The target was trafficking protein particle complex subunit 2-like protein, from an arthropod. The site offered a binder a mixed surface. One target helix presented greasy, aromatic, polar and acidic side chains close together, while nearby strands and loops added small hydrophobic patches and more polar groups. A binder had to bury oily surface there without leaving charged or polar groups unsatisfied. Every structure and every effect on binding described here was computed by a prediction model, not measured in a laboratory.

Target sequence: MAACISIIAKNNSPLYIATADLDKEIELQYRVNASLDVVEEKCLQKQTPDSRDLYLGLLYATETYKIYGYVTNTKVKFIIIIDSSNTSFRENEVRTMFRNLHNLYSDAVCNPFYIPGEQLTSKNFDKNVRSIINGM

Starting binder, the first baseline: SRREEELERMFEKIDKMAKSLSEEARKEVDKFKKLIKKHAKNEKRLRSIFRWVVRLLPQYIRRRQQ

In silico complex, binder last:
């Protein structure tokens, strides 16, 4: 089970956040915001490798959380936070979560009524992202 | 001092946005203020966190009231 999933626009404005535990959301918002500095650093260090691997890997970790990053070709950022105590989560599972999230995001923004840069507020989108959080 | 004034303005805006919250939810806003104070190391970080708060706080408040 993931602790948090977030989607961030190119200009670092938050488009979406979902947390598994509402009592942890304040800290997790901060953790996502802080991770964007690391995303920017990793993007500057990358000579554009082949665009086939958008996964940035582990951005940083605390005693409680591991924060993973992924950046689309349009510079939209995805952040997934895993509880550090969850030792059964391996990197290929995180990659699968990002791939599923990217598919959900693409479907949501292909809606002709969606305005780029706006928050993602669809109930169906939120339901599907929470399925990723729960490992379904 | 300029940083202190900017921080106080940000807290005033957060308080205004959150004035309809229950006591329990106000405690969560107070935790958020402490987080901003503790972890905002420079002006760039402070402005980034503030933009996030303004955009995300209404949704957070709605979820806390449900």
């Amino acid at each position: 089970m993931a602790a948090c999933i977030s989607i961030i626009a190119k200009n670092n404005s938050p488009l979406y956040i979902a947390t598994a535990d509402l009592d942890k959301e304040i800290e997790l918002q901060y953790r996502v915001n802080a991770s964007l500095d690391v995303v920017e650093e990793k993007c500057l260090q990358k000579q554009t490798p082949d665009s086939r691997d958008l996964y940035l890997g582990l951005l940083y970790a605390t005693e409680t959380y591991k924060i993973y990053g992924y950046v689309t070709n349009t510079k939209v950022k995805f952040i997934i936070i895993i509880d550090s105590s969850n030792t059964s989560f391996r990197e290929n599972e995180v990659r699968t979560m990002f791939r599923n999230l990217h598919n959900l995001y693409s479907d949501a923004v292909c809606n002709p009524f969606y305005i780029p840069g706006e928050q993602l507020t669809s109930k169906n989108f939120d339901k599907n992202v929470r399925s990723i959080i729960n490992g379904m | 001092s300029r940083r202190e004034e900017e921080l106080e303005r940000m807290f005033e805006k957060i308080d205004k946005m959150a004035k309809s919250l229950s006591e329990e939810a106000r405690k969560e806003v107070d935790k958020f203020k402490k987080l901003i104070k503790k972890h905002a190391k420079n002006e760039k970080r402070l402005r980034s966190i503030f933009r996030w708060v303004v955009r995300l706080l209404p949704q957070y408040i709605r979820r806390r009231q449900q």

The binder laid its second and third helices against the target. In the model, binder residues F32, L35, H39 and I49 sat around the target's I26 and Y30. W52 filled a pocket lined by I8, P14, V32, N33 and L36, and L56 lay on P14, I17 and Q29. Charged pairs ringed this core: binder R45 with target D37, K44 with E40, R63 with E25, and R64 with D23.

The first mutation was R55Q, on the binder's third helix. R55 hydrogen-bonded to the target's S13, rested on P14, and made a backbone hydrogen bond to Q119. The binder with R55Q was predicted to bind the target about as avidly as the baseline, which therefore stayed in place. Q55 kept the P14 and Q119 contacts but lost the one to S13, which suggests that this bond counted for little.

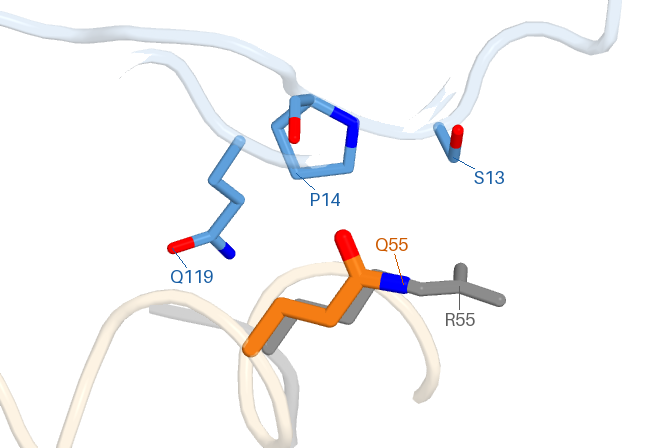
R55Q, with the old side chain in gray, the new one in orange, and target residues S13, P14 and Q119 in blue. Each close-up shows one of several predicted models, with close polar atoms joined by dashes; a bond that most other predictions lack is treated as absent in the text.

The next mutant paired I49F with L56H. I49 packed against the target's Y30, and L56 covered P14, I17 and Q29. Binding to the target was examined for this double mutant, and the computed result was a large loss relative to the baseline, which was kept. The model gave no reliable placement for either new side chain. Polar histidine probably suited L56's oily surroundings poorly, though the pair was not separated.

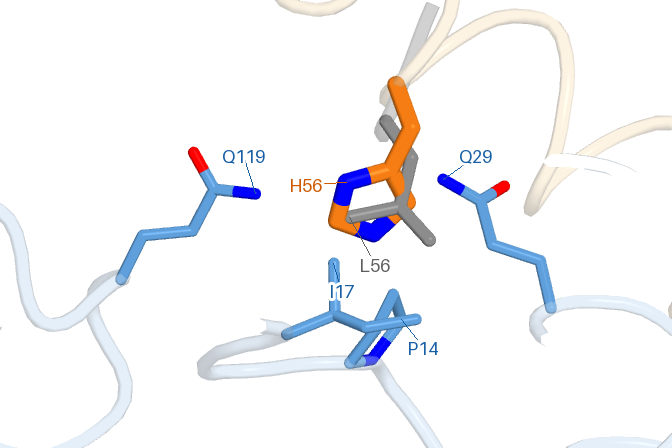
L56H, shown with target residues P14, I17, Q29 and Q119.

K44P and Y60H came together next. K44 formed a salt bridge with the target's E40, and Y60 lay over L22, E25 and I26. This mutant was predicted to bind the target worse, so the baseline did not change. H60 held the same three residues and added a hydrogen bond to E25, while P44 made no lasting contact. Proline cannot carry the charge that K44 had offered E40, a plausible part of the loss.

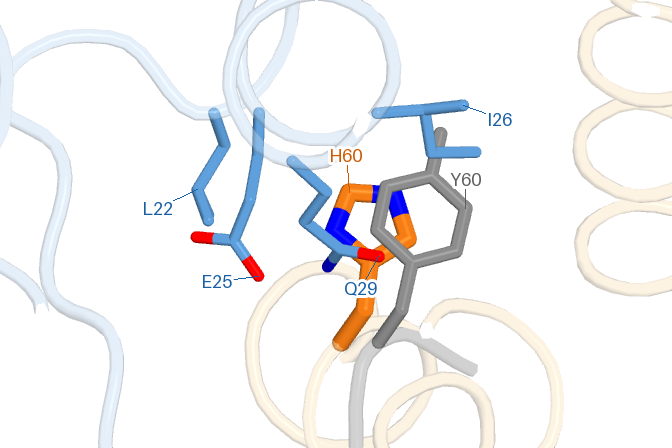
Y60H, shown with target residues L22, E25, I26 and Q29.

Another double mutant carried R45H and L56Y. R45 was the binder's busiest polar residue, hydrogen-bonding to the target's N33, touching A34, and forming a salt bridge with D37. L56 still covered P14, I17 and Q29. For this mutant, the predicted strength of binding shrank greatly, and the baseline stood. Neither new residue could be placed with confidence. Histidine is a weaker, less reliable positive charge than arginine, which may have cost the D37 pairing.

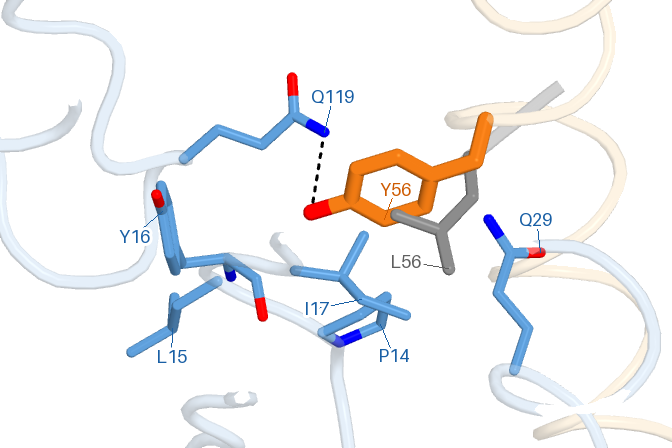
L56Y, shown with target residues P14, L15, Y16, I17, Q29 and Q119.

H39W was then combined with Y60H. H39 packed against the target's Y30, and Y60 against L22, E25 and I26. As a result of the two mutations, predicted affinity decreased sharply, and neither was kept. With no trustworthy position for either side chain, the contacts could not say why, or which mutation did the harm.

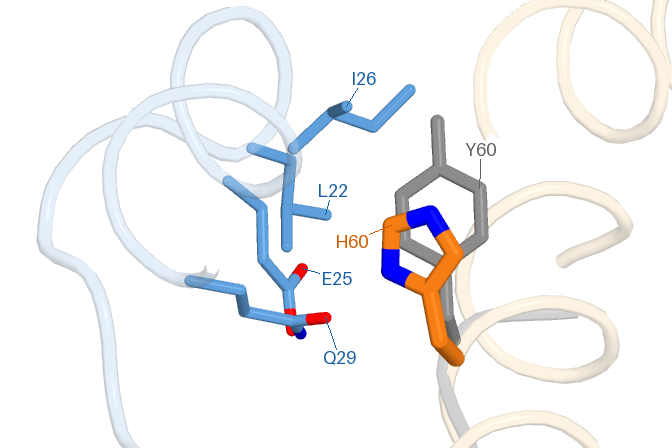
Y60H, shown with target residues L22, E25, I26 and Q29.

The following mutant joined F32W to R55M. F32 touched the target's I26 alone, while R55 had its contacts with S13, P14 and Q119. The binder with both mutations was predicted to bind the target more avidly than the baseline, and it became the new baseline. W32 reached Q29 and Y30 as well as I26, and M55 kept contact with S13, P14 and Q119. The larger aromatic surface at 32 probably helped, although the pair did not prove it.

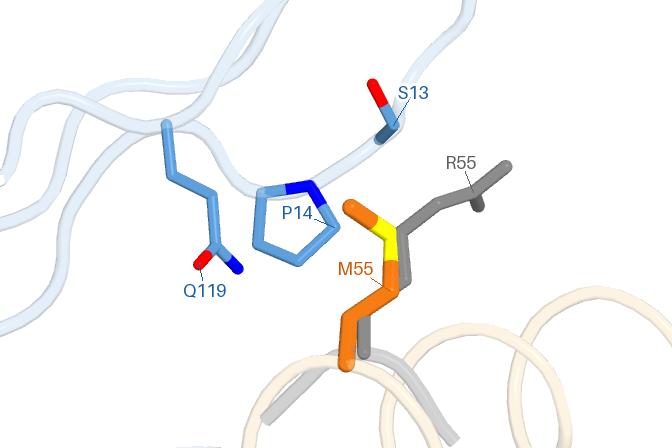
R55M, shown with target residues S13, P14 and Q119.

On this baseline, E28R was made with R45A. E28 only grazed the target's D23 and I26, whereas R45 held its salt bridge with D37. Binding was examined for the double mutant, and the predicted result was a large loss, so the baseline remained. Neither residue had a dependable modelled position. Alanine has no charge with which to answer D37, a likely contributor.

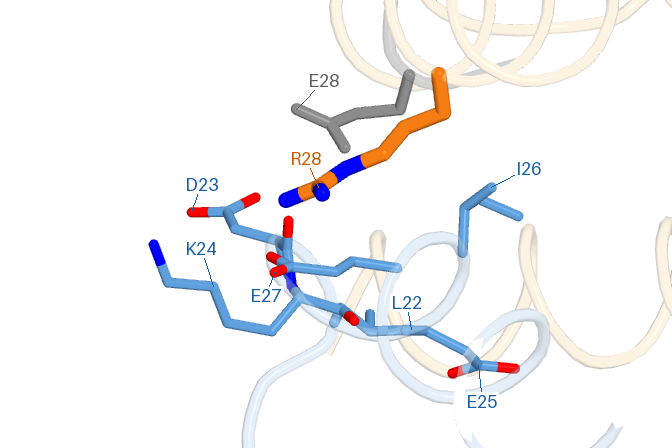
E28R, laid onto the earlier design's pose, with target residues L22, D23, K24, E25, I26 and E27.

R51E and Q59M came next. R51 hydrogen-bonded to the backbone of the target's N11 and packed on S13, and Q59 hydrogen-bonded to Q119. The mutant was predicted to bind the target far worse, and the baseline was retained. M59 gained contact with Y16, I17 and Q119, but E51 held nothing steadily, and R45 lost its salt bridge with D37. Extra oily contact at 59 apparently did not make up for those polar losses.

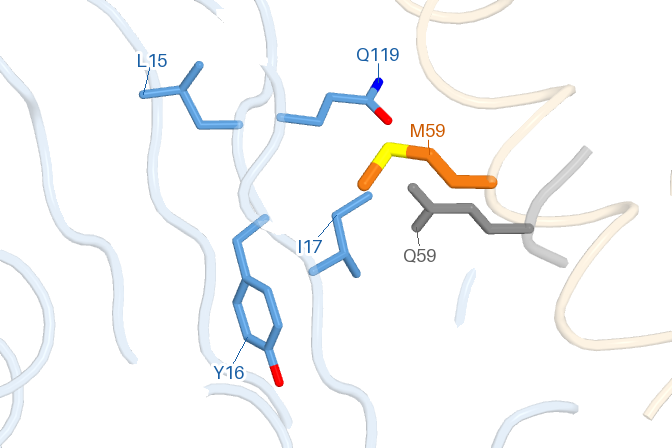
Q59M, shown with target residues L15, Y16, I17 and Q119.

L35S was paired with Y60R. L35 packed on the target's Y30, and Y60 on L22, E25 and I26. For this mutant, the predicted strength of binding shrank greatly, and the baseline carried on. The new side chains had no clear modelled position. Small, polar serine would be expected to bury less oily surface against Y30 than leucine did, but R60 may have contributed too.

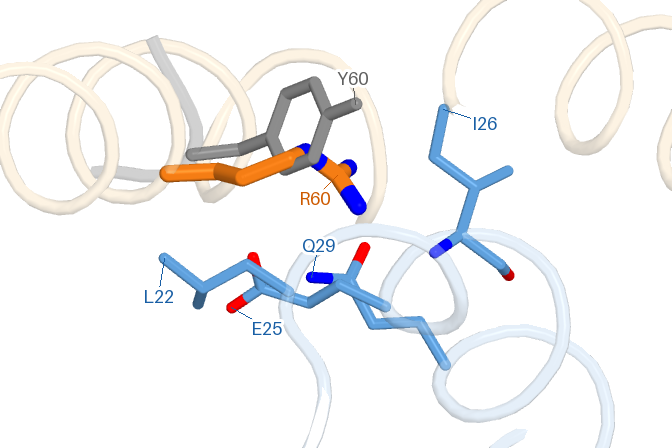
Y60R, shown with target residues L22, E25, I26 and Q29.

M55A and L56Y were made together. M55 touched the target's S13 and P14 and made a backbone hydrogen bond to Q119; L56 packed on P14, I17 and Q29. As a result, predicted affinity decreased greatly, and the baseline was unchanged. A55 kept only P14. Y56 left P14 but gained E25, including a hydrogen bond, while R45 again lost its salt bridge with D37. The new bond evidently did not offset the losses.

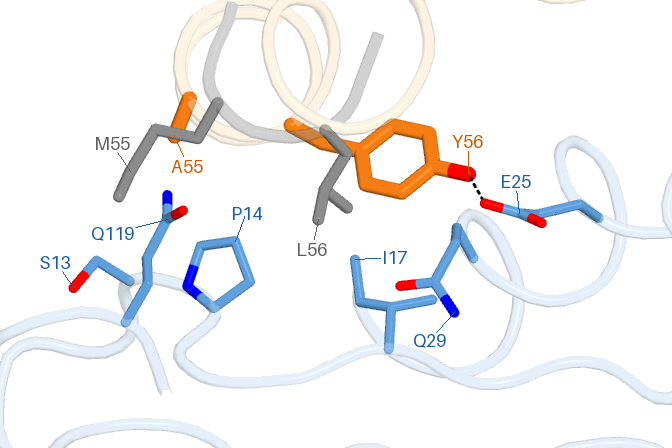
L56Y and M55A, shown with target residues S13, P14, I17, E25, Q29 and Q119.

The next mutant carried E28I and L56V. E28 still only grazed the target's D23 and I26, and L56 covered P14, I17 and Q29. The binder with these mutations was predicted to bind the target more avidly than the baseline, and it took over that role. I28 packed on I26 and E27, and V56 on I26 and Q29, as the whole binder shifted its pose. Swapping a charge for an oily side chain beside I26 was a likely benefit, but the shift blurred each mutation's share.

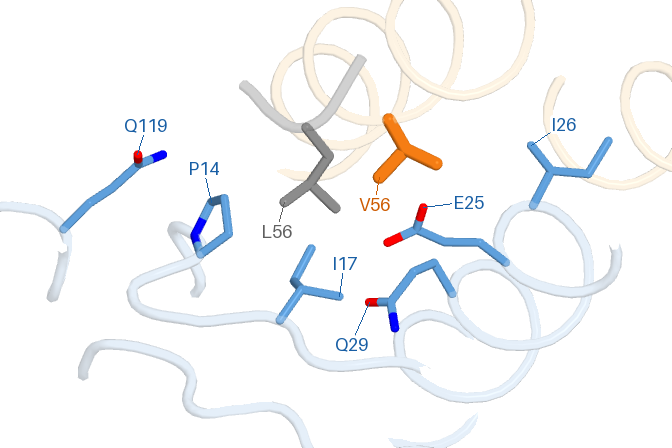
L56V, shown with target residues P14, I17, E25, I26, Q29 and Q119.

K31D was tested alone. In the shifted pose, K31 packed on the target's Y30 but sat near R31, another positive charge. Binding was examined for this mutant, and the predicted result was near parity, so K31 stayed in the baseline. D31 still packed on Y30. Removing the like charges brought no clear gain, which suggests that the clash was mild.

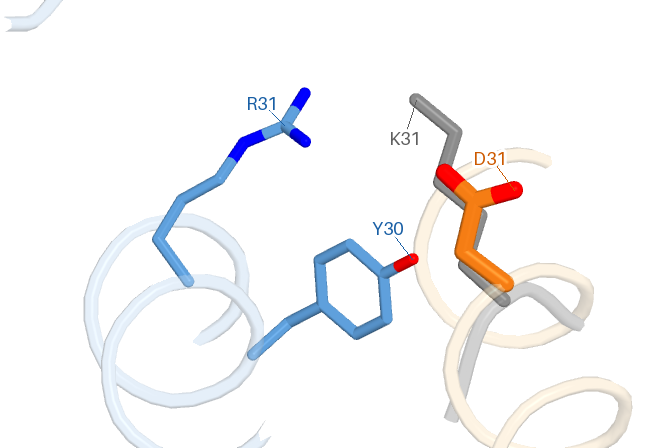
K31D, shown with target residues Y30 and R31.

I28V was then joined with L35A. I28 packed on the target's I26 and E27, and L35 now covered Y30, N33 and A34. The mutant was predicted to bind the target far worse, and the baseline was kept. V28 retained both of its contacts, but A35 only skimmed Y30. That points to the smaller side chain at 35 as the likelier cause.

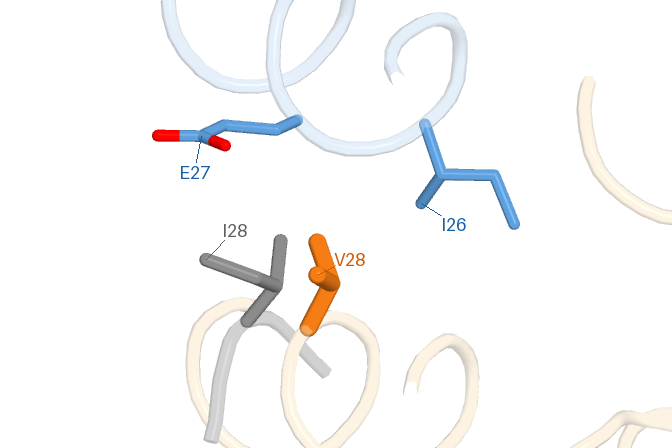
I28V, shown with target residues I26 and E27.

L35K tested that position by itself, starting from the same contacts with the target's Y30, N33 and A34. For this mutant, the predicted strength of binding shrank, and L35 remained in the baseline. K35 had only light contact with those residues and D37. Exchanging an oily side chain for a charged one probably weakened the packing, even with an acid nearby.

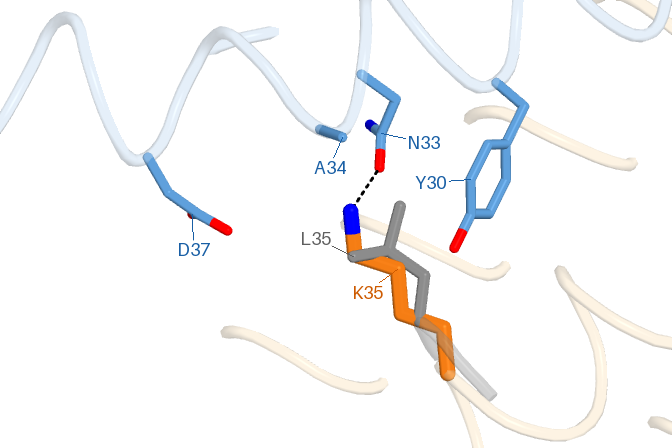
L35K, shown with target residues Y30, N33, A34 and D37.

R45N came with V56A. R45 hydrogen-bonded to the backbone of the target's N33 and formed a salt bridge with D37; V56 packed on I26 and Q29. As a result, predicted affinity decreased greatly, and neither mutation was adopted. Neither side chain was placed reliably. Neutral asparagine could not replace the salt bridge, though V56A left the blame shared.

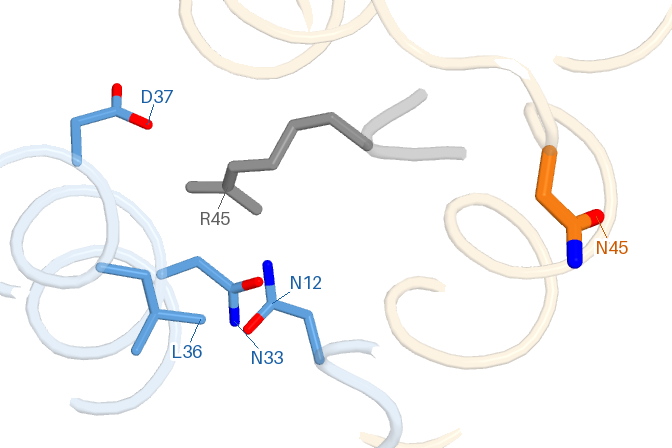
R45N, laid onto the earlier design's pose, with target residues N12, N33, L36 and D37.

R45N was next made alone, removing the same contacts with the target's N33 and D37. The binder with this mutation was predicted to bind the target far less avidly than the baseline, which stood. The modelled pose was again unreliable, but this mutation was evidently damaging by itself, as expected if D37 needs a positive partner.

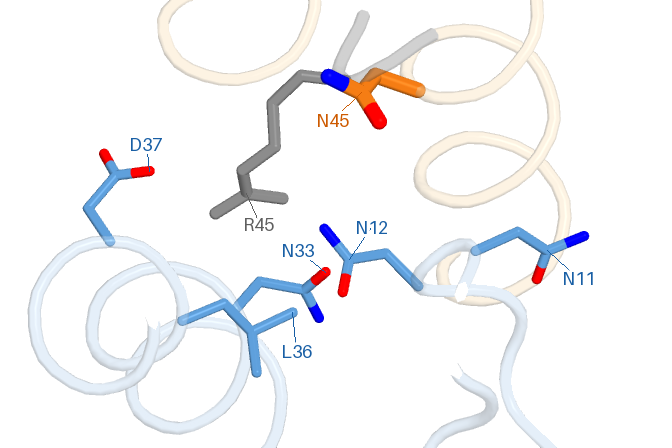
R45N, shown with target residues N11, N12, N33, L36 and D37.

R45I was combined with R63E. R45 served N33 and D37 on the target, while R63 packed on L22 and formed a salt bridge with E25. Binding was examined for the pair, and the predicted result was a large loss, leaving the baseline as it was. No firm pose emerged. Isoleucine offers D37 no charge, and glutamate would repel E25, so both changes were chemically unfavorable.

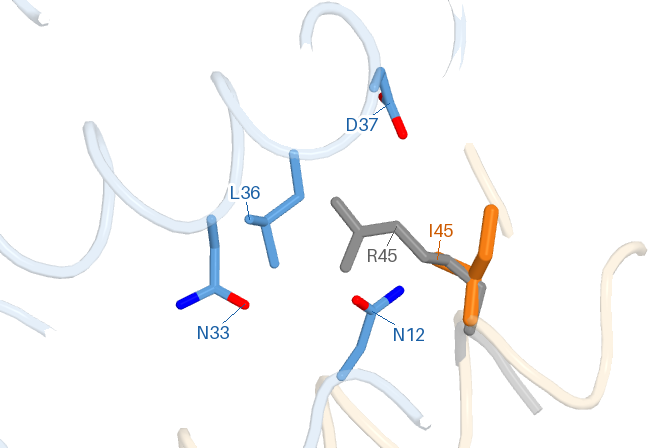
R45I, laid onto the earlier design's pose, with target residues N12, N33, L36 and D37.

M55R restored arginine at a position where methionine packed on the target's P14 and I17. The mutant was predicted to bind the target better, and it became the baseline. Yet R55 made only slight contact with Q119, and W52 lost its packing on Q29. The listed contacts did not explain the gain.

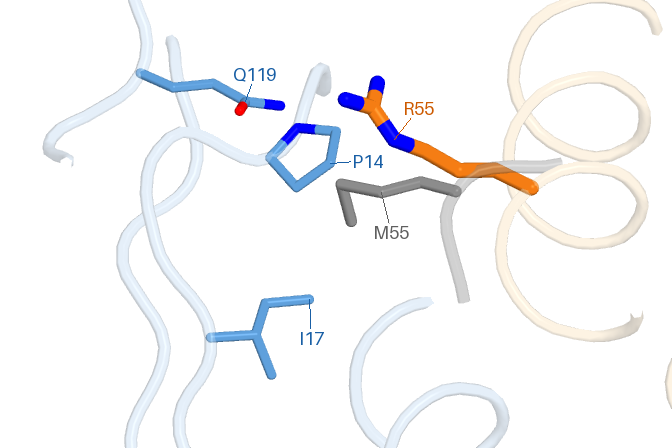
M55R, shown with target residues P14, I17 and Q119.

K38Q removed a positive charge from the second helix, where K38 formed a salt bridge with the target's D37. For this mutant, the predicted strength of binding essentially persisted, and K38 was kept. Q38 made no steady contact. R45 also paired with D37, which may be why this second partner was dispensable.

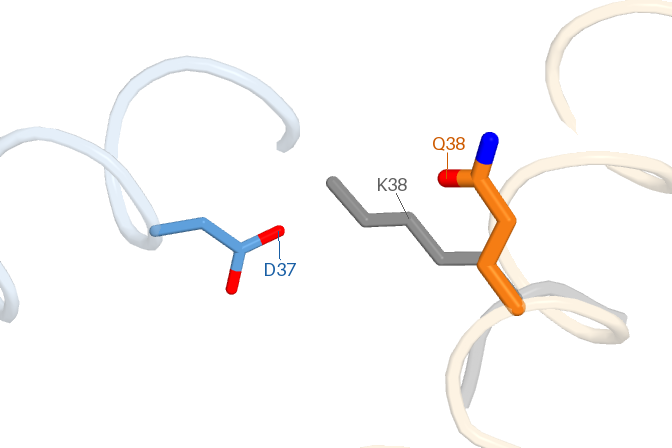
K38Q, shown with target residue D37.

The best binder therefore differed from the start by E28I, F32W and L56V, with arginine back at 55. It was predicted to bind far better than the starting design, in a confidently modelled pose.

Final binder: SRREEELERMFEKIDKMAKSLSEEARKIVDKWKKLIKKHAKNEKRLRSIFRWVVRVLPQYIRRRQQ

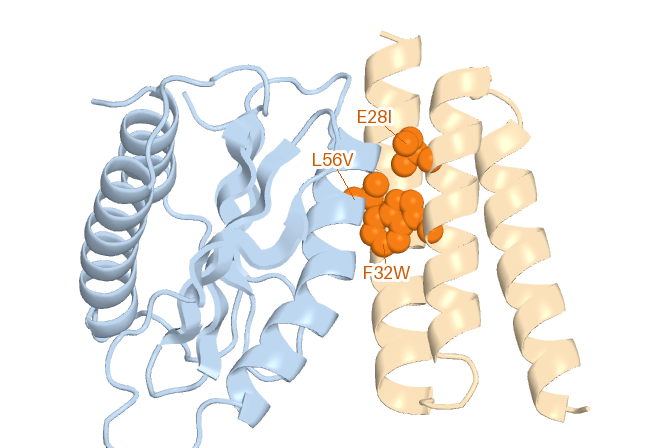
The whole final complex, with the target in pale blue, the binder in pale orange, and side chains that differ from the start as orange spheres.

Taken together, the predictions favored a binder with an oily core and a few well-placed positive charges. Position 45 gave the clearest lesson: it wanted arginine, facing the target's N33 and D37. Histidine, alanine, asparagine and isoleucine all accompanied large losses, and asparagine did so alone. Position 35 wanted a leucine-sized oily side chain against Y30, N33 and A34; lysine hurt by itself, and serine and alanine appeared only in losing pairs.

Around the target's I26, the predictions favored isoleucine at 28 and tryptophan at 32, although both arrived with partners. At 56, valine belonged to a gain, while histidine and tyrosine appeared only in losses, so a modest oily side chain looks safest. Tyrosine at 60 is best left alone, since histidine and arginine there always accompanied losses, though never in isolation. The same caution covers arginine at 51 and 63. Positions 31 and 38 tolerated the single changes tried, and 55 depended on its surroundings. What to avoid above all is stripping the positive charge that answers D37, or putting small or polar side chains against the oily face of the target's helix.